Target, guanylate kinase from a Gammaproteobacteria bacterium: MNSKSKRSGRLFVISAPSGAGKTSLVNALLRADRSLIASISHTTRPKREGEKEGEHYYFCDRANFVAMQSKSAFLEHACVFGHLYGTSAESVDAHLSKGLDVVLEIDWQGARKVREKEPSVTSIFVLPPSRSALVERLLARGKDSSEEIQRRTNLAVDEISHFDEFDYVLVNDDFDEALVELTNIISSVRNGKLLPKSQVADLVARLLSDKSRFE

Starting binder, a 126-residue nanobody: QVQLVESGGGPVEAGGSLRLSCAASGRTAAILAMAWFRQAPGKEREFLSVLDWNTDTTSIADSVKGRFTMSRDPAKITVYLQMNGLKPEDTAVYYCAAIRDADDFYYSDESEYIDWGQGTQVTVSS

The predicted pose of the binder on its target:
Amino acid sequence: MNSKSKRSGRLFVISAPSGAGKTSLVNALLRADRSLIASISHTTRPKREGEKEGEHYYFCDRANFVAMQSKSAFLEHACVFGHLYGTSAESVDAHLSKGLDVVLEIDWQGARKVREKEPSVTSIFVLPPSRSALVERLLARGKDSSEEIQRRTNLAVDEISHFDEFDYVLVNDDFDEALVELTNIISSVRNGKLLPKSQVADLVARLLSDKSRFE
Amino acid sequence: QVQLVESGGGPVEAGGSLRLSCAASGRTAAILAMAWFRQAPGKEREFLSVLDWNTDTTSIADSVKGRFTMSRDPAKITVYLQMNGLKPEDTAVYYCAAIRDADDFYYSDESEYIDWGQGTQVTVSS
Repeated sequence: MNSKSKRSGRLFVISAPSGAGKTSLVNALLRADRSLIASISHTTRPKREGEKEGEHYYFCDRANFVAMQSKSAFLEHACVFGHLYGTSAESVDAHLSKGLDVVLEIDWQGARKVREKEPSVTSIFVLPPSRSALVERLLARGKDSSEEIQRRTNLAVDEISHFDEFDYVLVNDDFDEALVELTNIISSVRNGKLLPKSQVADLVARLLSDKSRFE
Repeated sequence: QVQLVESGGGPVEAGGSLRLSCAASGRTAAILAMAWFRQAPGKEREFLSVLDWNTDTTSIADSVKGRFTMSRDPAKITVYLQMNGLKPEDTAVYYCAAIRDADDFYYSDESEYIDWGQGTQVTVSS
């Protein structure tokens, strides 16, 4: 019998397009739920001012990252904007073995890889309430050019097209309501209950449509 | 929206100390980080310090390291900037700011901050 058969914690994946407010929701969830912990990723991107080793990321160079890959140390890894990101399999297993539930905040590609390796994972996708809300949230972050906003919007639309790969989809319109919904999903999974999936097909169709169609 | 209100500024003699406070209200559950910036007359706004709301870790800009420290009240949505050994060049308007609803961001880049206080004046006399 392997060590996975003794794990009492549950694994969750939360993904979202840029601008959906996923990180704020996850942080609020973690503050409210002491049985839930976020996995700290490894990354090859340079540490930014204000970040701390072992708190925000484990920062490593590309050679060390690749060495970990060759030893199958990652549950999932991906290249995002030219930098490598990975989730330590050992770290996740250690937390689950202690009875903690673990949240992976990763993109749809990482989520797919985790599902392949951990079929019992619960995956959650966060949608913005409209394309205009998505664009507004991207604009509110400062001085990005219109070209950069369009590029980020297009990437977000592509990410949204993968929504149906996830067990649950929630819409982050009202933050407090979205947080309650997310909390209910976590709680229901812990109790072995399945919640009905949200009816989001019409919203997704509108999110994926060409922006020019609304002029 | 998050509303931020700074206090604790005022006149102080060189070598003195001040403690600035920033109280947050409104949609504070979405806060990812809170930071202090300052703007001296005729200069660009300067990043001073940040506190990550999830990890409680702090970072201080090199220009004020050793003199300024940042902390928060664990019972309230309030952050503090303790300023020691103040110099005339510390004279500025001090701003509190918050990051929310972000996925990938730089703590020291003022464009990442959505919510800003009105600022509090610190004047250091020689």

The site took in the target's loop from Pro17 to Gly21, the helix from Lys22 to Arg31, a charged loop from Arg48 to His56, and patches around Arg141 and Phe175. Nanobody residues are numbered sequentially along the chain. All structures and binding outcomes here were computed, not measured.

## Candidate 1

The binder changes were Ala29 to Ser in CDR1, and Tyr106 to Asp and Glu112 to Asp in CDR3. Ala29 had contacted target Arg31 and Phe175, Tyr106 lay against Arg48, and Glu112 paired with Arg141.

In the prediction, this variant looked like a better binder than the start, and all three changes were kept. Ser29 added a hydrogen bond to target Asp176, Asp106 stayed against Arg48, and Asp112 reached Lys143 as well as Arg141. Binder Arg27 gained salt bridges to target Asp174 and Asp176. Better polar pairing probably helped, though no single change could be credited.

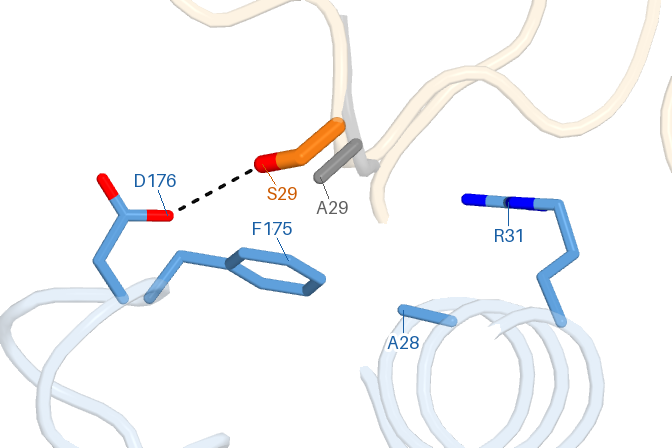
Binder Ala29 to Ser near target Arg31, Phe175 and Asp176, with the old side chain gray, the new one orange and target residues blue. Each close-up shows one of several predicted models, with close polar atoms joined by dashes; the text goes by what most predictions agree on, which may be fewer bonds.

## Candidate 2

Binder Thr55 went to Ile and Ser59 to Asp in CDR2, and Tyr107 to Glu in CDR3. Thr55 had grazed target Glu55, Ser59 rested on Gly50, and Tyr107 lay across Gly50, Glu51 and His56, hydrogen bonding to the histidine.

Predicted binding fell far short of the best design so far, with no reliable placement on the target. The new acids may have been repelled by target Glu49 and Glu51.

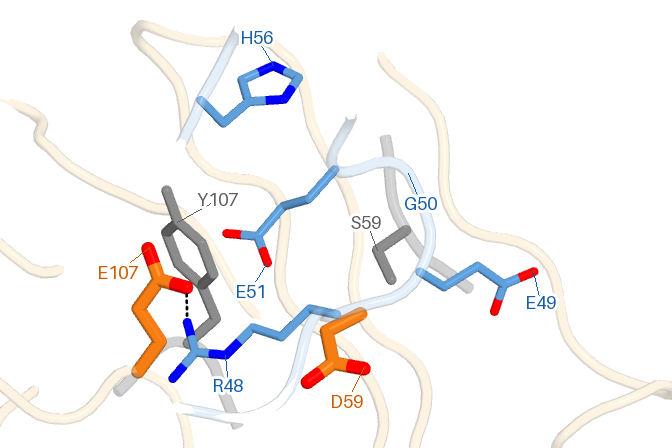
Binder Tyr107 to Glu and Ser59 to Asp beside target Glu49, Gly50, Glu51 and His56.

## Candidate 3

In the binder's CDR3, Phe105 went to Asn, Asp106 to Ser and Asp112 back to Glu. The first two had contacted target Arg48, Phe105 through its backbone, while Asp112 paired with Arg141 and Lys143.

Together the changes weakened predicted binding and left the pose uncertain. Losing an acid beside Arg48, or a ring that might shape CDR3, could have been responsible.

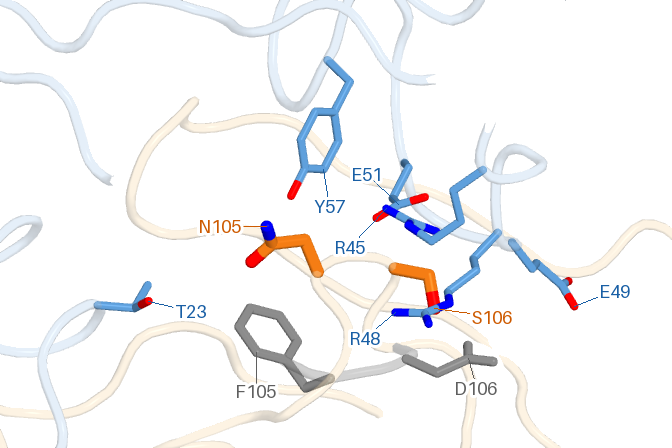
Binder Asp106 to Ser and Phe105 to Asn, overlaid on the earlier pose near target Arg48, Glu49 and Glu51.

## Candidate 4

Binder Asp52 went to Glu, Asp106 to Asn and Asp109 to Glu. They had respectively hydrogen bonded to target His56, touched Arg48 and formed a salt bridge with Lys143.

The variant looked like a worse binder than the best design so far, and the prediction settled on no clear pose. The longer acids may have overshot their partners, and Asn106 gave up the charge near Arg48.

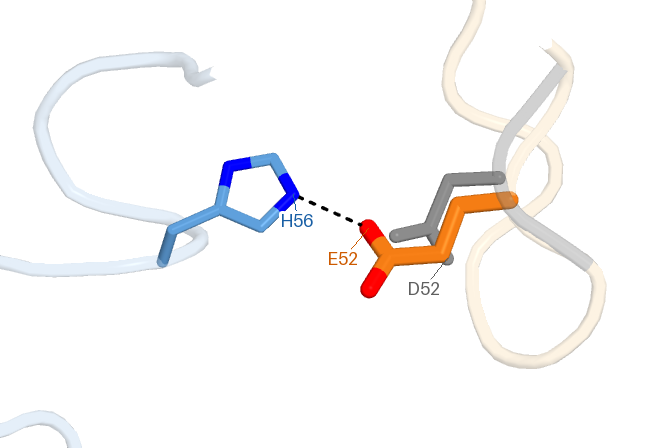
Binder Asp52 to Glu beside target His56.

## Candidate 5

Binder Leu32 went to Trp in CDR1 and Ile114 to Val in CDR3. Leu32 had nestled against target Thr23, Ser24 and Asn27; Ile114 made no lasting contact.

Its computed binding underperformed the best design so far by a wide margin, without a dependable pose. Tryptophan was plausibly too bulky for the space against the helix.

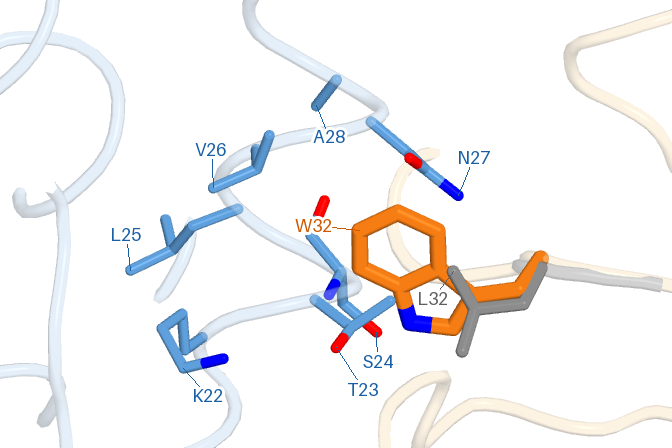
Binder Leu32 to Trp, overlaid on the earlier pose near target Thr23, Ser24 and Asn27.

## Candidate 6

Binder Ser59 went to Phe and Asp103 to Thr. Ser59 had rested on target Gly50, and CDR3's Asp103 hydrogen bonded to the backbone of Gly19 and Lys22.

The pair greatly weakened predicted binding, and the nanobody could not be placed reliably. Backbone amides in such glycine-rich loops suit an anion, which threonine cannot supply. Phenylalanine may also have crowded Gly50.

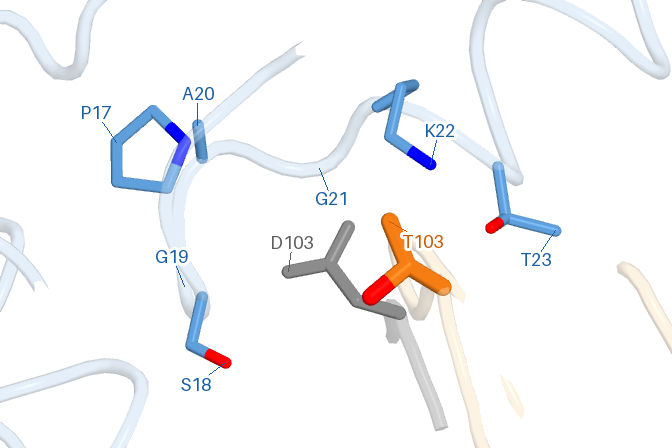
Binder Asp103 to Thr, overlaid on the earlier pose beside target Pro17 to Thr23.

## Candidate 7

Binder Asp52 went to Asn in CDR2 and Ser111 to Gln in CDR3. Asp52 had hydrogen bonded to target His56, and Ser111 touched Lys143.

This variant was predicted to be a far better binder than the best design so far, and both changes were carried forward. Asn52 and binder Thr55 now hydrogen bonded to target Glu55, while Gln111 stayed against Lys143. Binder Arg27 lost its bridge to target Asp174. Removing a negative charge near Glu55 was a likely benefit, though neither change was tested alone.

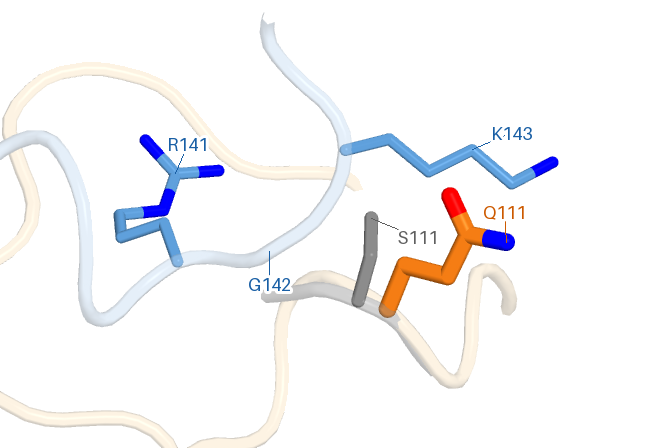
Binder Ser111 to Gln beside target Arg141, Gly142 and Lys143.

## Candidate 8

Binder Ser59 went to Gln, Asp103 to Asn and Phe105 to Tyr. Ser59 had hydrogen bonded to the target backbone at Gly50 and Asp103 at Gly19, while Phe105's backbone bonded to Arg48.

Modelled binding trailed the best design so far badly, with no trustworthy pose. Asparagine keeps aspartate's shape without its charge, which again suggested that the Gly19 loop favored an anion, although the other changes could have contributed.

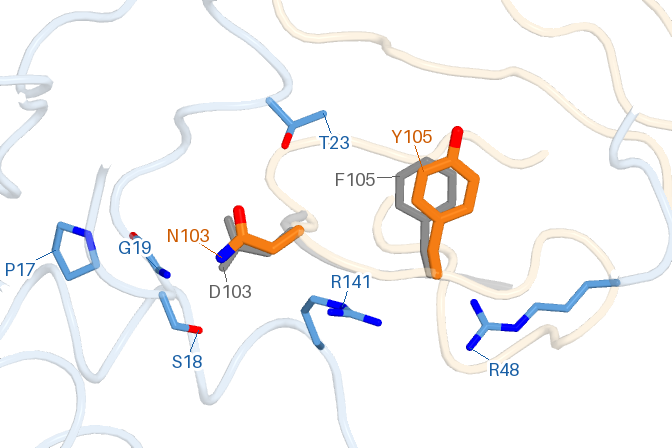
Binder Asp103 to Asn and Phe105 to Tyr, overlaid on the earlier pose near target Gly19, Arg48 and Arg141.

## Candidate 9

In the binder's CDR3, Asp101 went to Met, Phe105 to Trp and Asp112 to Phe. The first two had made backbone hydrogen bonds with target Ser24 and Arg48 respectively, and Asp112 paired with Arg141.

The changes sharply weakened predicted binding, and no firm pose emerged. Trading acids for hydrophobic bulk probably suited this polar surface poorly, and Phe112 could form no salt bridge.

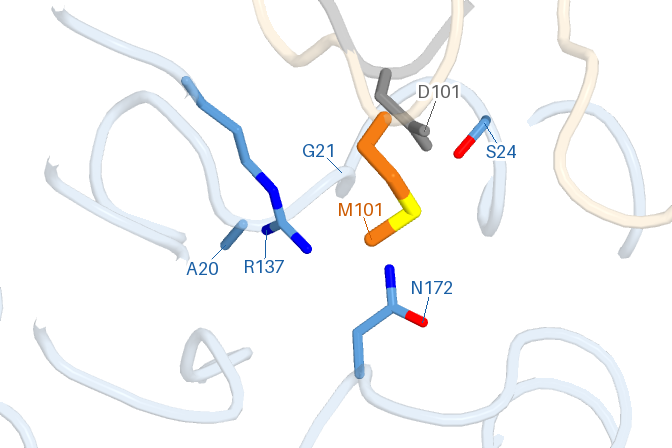
Binder Asp101 to Met near target Ala20, Gly21 and Ser24.

## Candidate 10

Binder Thr55 went to Ile and Arg100 to His. Thr55 had hydrogen bonded to target Glu55, and CDR3's Arg100 only brushed Ser24.

Computationally, this looked like a far worse binder than the best design so far. Ile55 still touched target Glu55 but had no hydroxyl to offer it, and His100 stayed marginal. Binder Asn52 switched from target Glu55 to His56, and binder Thr57 lost contact with target Lys52. Unravelling the hydrogen bonds around Glu55 was the likeliest cause.

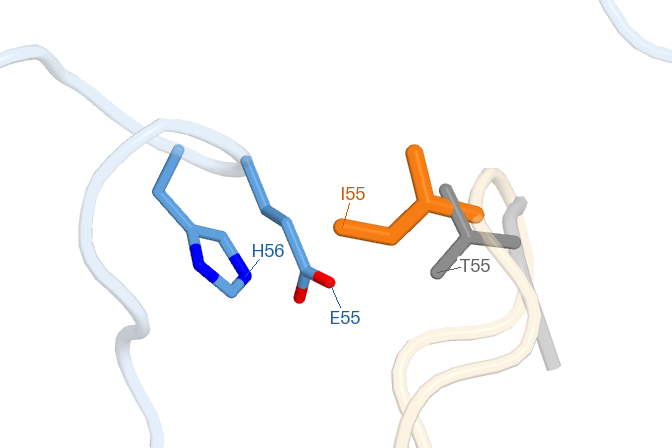
Binder Thr55 to Ile beside target Glu55 and His56.

## Candidate 11

Binder Ile31 went to Asn, Thr57 to Asp and Ala102 to Asp. Thr57 had touched target Lys52 and hydrogen bonded to Glu55. Ile31 had only skimmed target Arg31, as Ala102 had Thr23 and Ser24.

Predicted binding greatly underperformed the best design so far, and the placement was doubtful. Asp57 would have replaced a hydrogen bond donor with a like charge beside target Glu55.

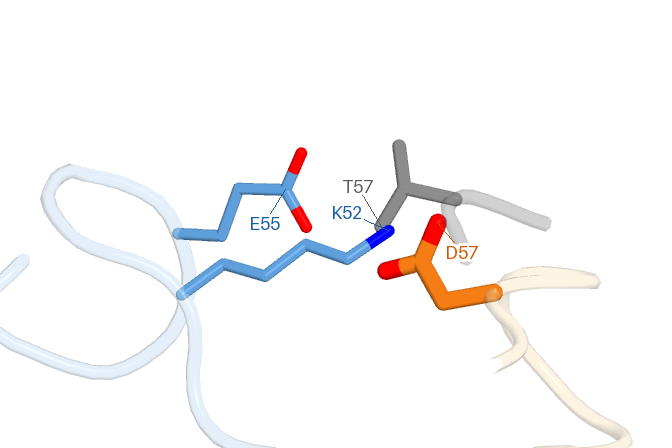
Binder Thr57 to Asp beside target Lys52 and Glu55.

## Candidate 12

Binder Ser59 went to Gln, Asp104 to Glu and Tyr107 to Thr. Ser59 had bonded to target Gly50, Asp104 engaged Arg48 and Arg141, and Tyr107 covered Gly50, Glu51 and His56.

These changes made computed binding much weaker, with no well-defined pose. Threonine was probably too small to replace the ring, and the longer residues at 59 and 104 may have fitted poorly.

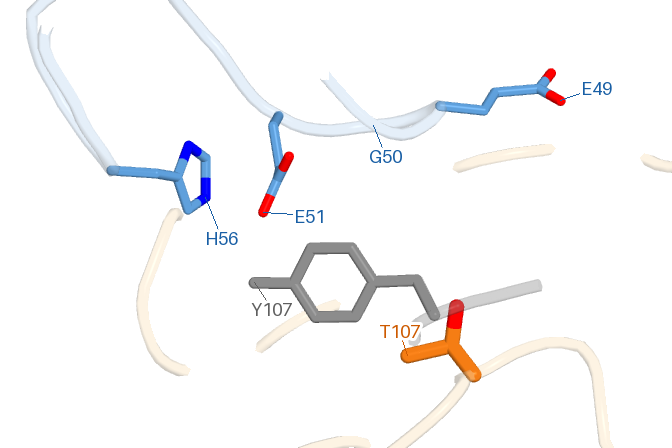
Binder Tyr107 to Thr beside target Glu49, Gly50, Glu51 and His56.

## Candidate 13

Binder Thr55 went to Pro, Arg100 to Asn and Asp106 to Gly. Thr55 had bonded to target Glu55, Arg100 grazed Ser24, and Asp106 lay against Arg48.

The variant looked far worse than the best design so far in the prediction, and its pose was unresolved. Proline, like isoleucine, lacked the hydroxyl for Glu55, and both proline and glycine could have altered loop shape.

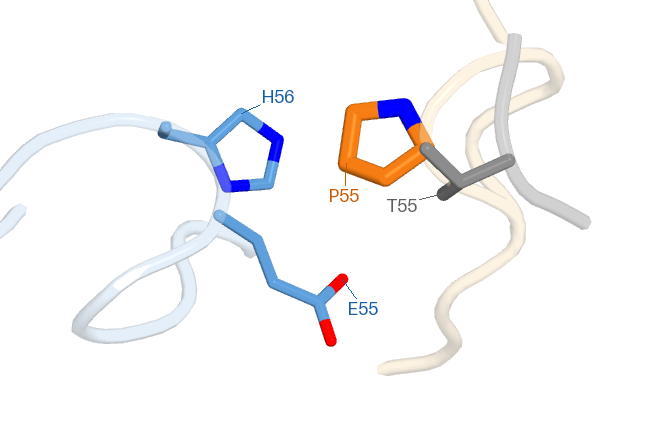
Binder Thr55 to Pro beside target Glu55 and His56.

## Candidate 14

Binder Leu32 went to Ser, Asn54 to Gln and Asp101 to Leu. Leu32 had lain against target Thr23, Ser24 and Asn27, CDR2's Asn54 touched Asn27, and Asp101 made a backbone hydrogen bond with Ser24.

Modelled binding lagged far behind the best design so far, with no credible pose. Serine may have left a gap where tryptophan had seemed too large, suggesting that position 32 favored a medium-sized side chain.

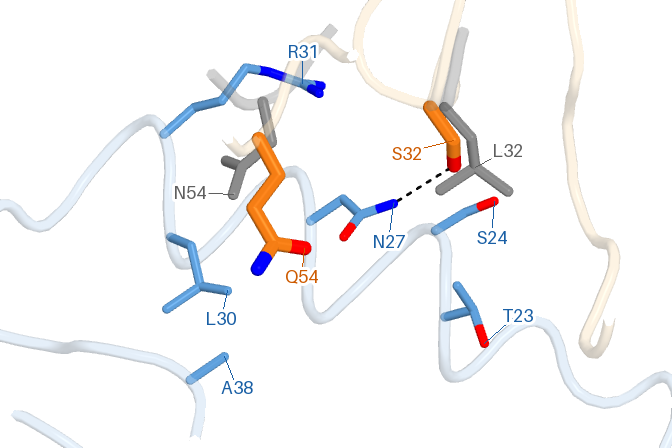
Binder Asn54 to Gln and Leu32 to Ser near target Thr23, Ser24, Asn27, Leu30 and Arg31.

## Candidate 15

Binder Asn52 went to His, Asn54 to Leu and Ser108 to Ala. Asn52 had bonded to target Glu55, Asn54 touched Asn27, and CDR3's Ser108 rested on Glu49.

The changes strengthened predicted binding, and all three were kept. His52 bonded to the backbone of target Gly50 and lay against Lys52 and His56. Leu54 spread across target Asn27, Leu30 and Arg31, and Ala108 stayed on Glu49. The backbone hydrogen bond with target Arg31 passed from binder Ser29 to Trp53. Broader packing probably outweighed the new closeness of binder Arg72 to the like-charged Arg31.

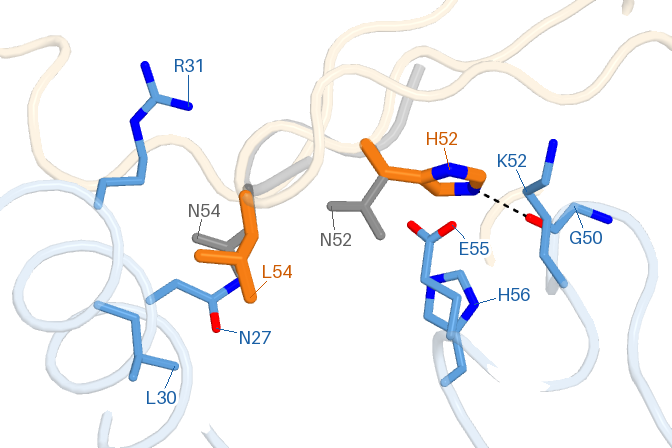
Binder Asn52 to His and Asn54 to Leu near target Asn27, Leu30, Arg31, Gly50, Lys52 and His56.

## Candidate 16

Binder Leu54 went to Ile and Asp104 to Asn. Leu54 had covered target Asn27, Leu30 and Arg31, and Asp104 formed salt bridges with Arg48 and Arg141.

This variant was predicted to be a far worse binder than the best design so far. Ile54 no longer reached Arg31, and Asn104 had only a backbone hydrogen bond with Arg141. Binder Thr57 slipped off target Lys52. The lost salt bridges probably mattered most, and new hydrogen bonds from binder Ile31 to target Asn27 and binder His52 to target His56 did not compensate.

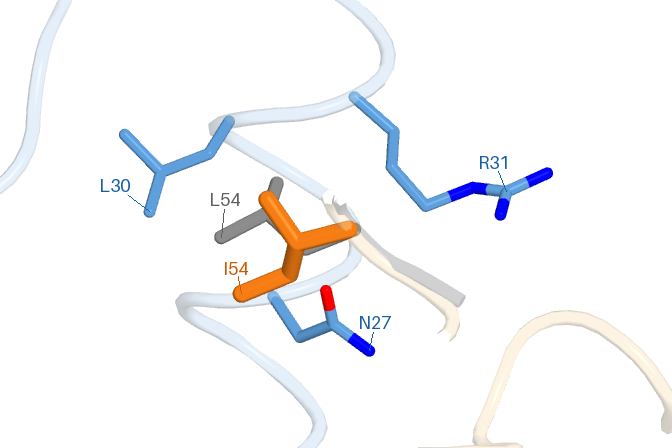
Binder Leu54 to Ile beside target Asn27, Leu30 and Arg31.

## Final design

Candidate 15 was the best overall, predicted with a confident interface to bind far better than the start. It carried Ser29, His52, Leu54, Asp106, Ala108, Gln111 and Asp112.

Final sequence: QVQLVESGGGPVEAGGSLRLSCAASGRTSAILAMAWFRQAPGKEREFLSVLHWLTDTTSIADSVKGRFTMSRDPAKITVYLQMNGLKPEDTAVYYCAAIRDADDFDYADEQDYIDWGQGTQVTVSS

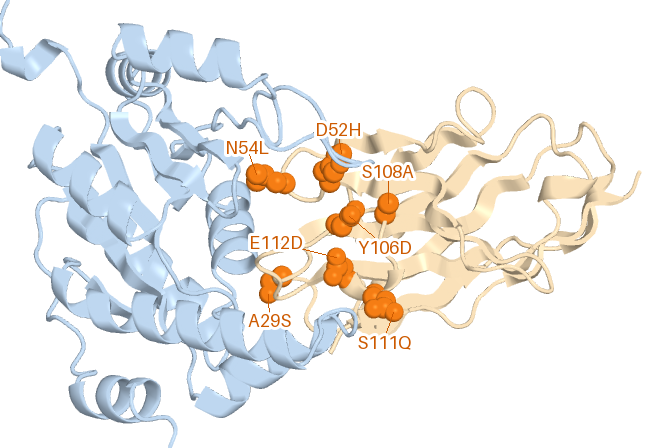
The final complex, with the target pale blue, the binder pale orange and side chains differing from the start as orange spheres.

## What the target wanted

Changes always came in groups, so preferences at single positions remained inferences. The predictions favored an acidic CDR3, with binder Asp103 against the target backbone from Gly19 to Thr23, Asp104 bridging Arg48 and Arg141, Asp106 by Arg48, Asp109 at Lys143 and Asp112 at Arg141.

Along the target's Glu49 to His56 stretch, they favored a binder with neutral His or Asn at 52, threonine hydroxyls at 55 and 57, a small Ser59 and the ring of Tyr107. Against the helix they favored leucines at binder positions 32 and 54, with Ser29 and Arg27 nearby bonding to target Asp176.

They disfavored neutralizing or lengthening the CDR3 aspartates, adding acids near the target's glutamates, removing the hydroxyls that faced Glu55, enlarging binder Ser59, and making Leu32 much larger or smaller.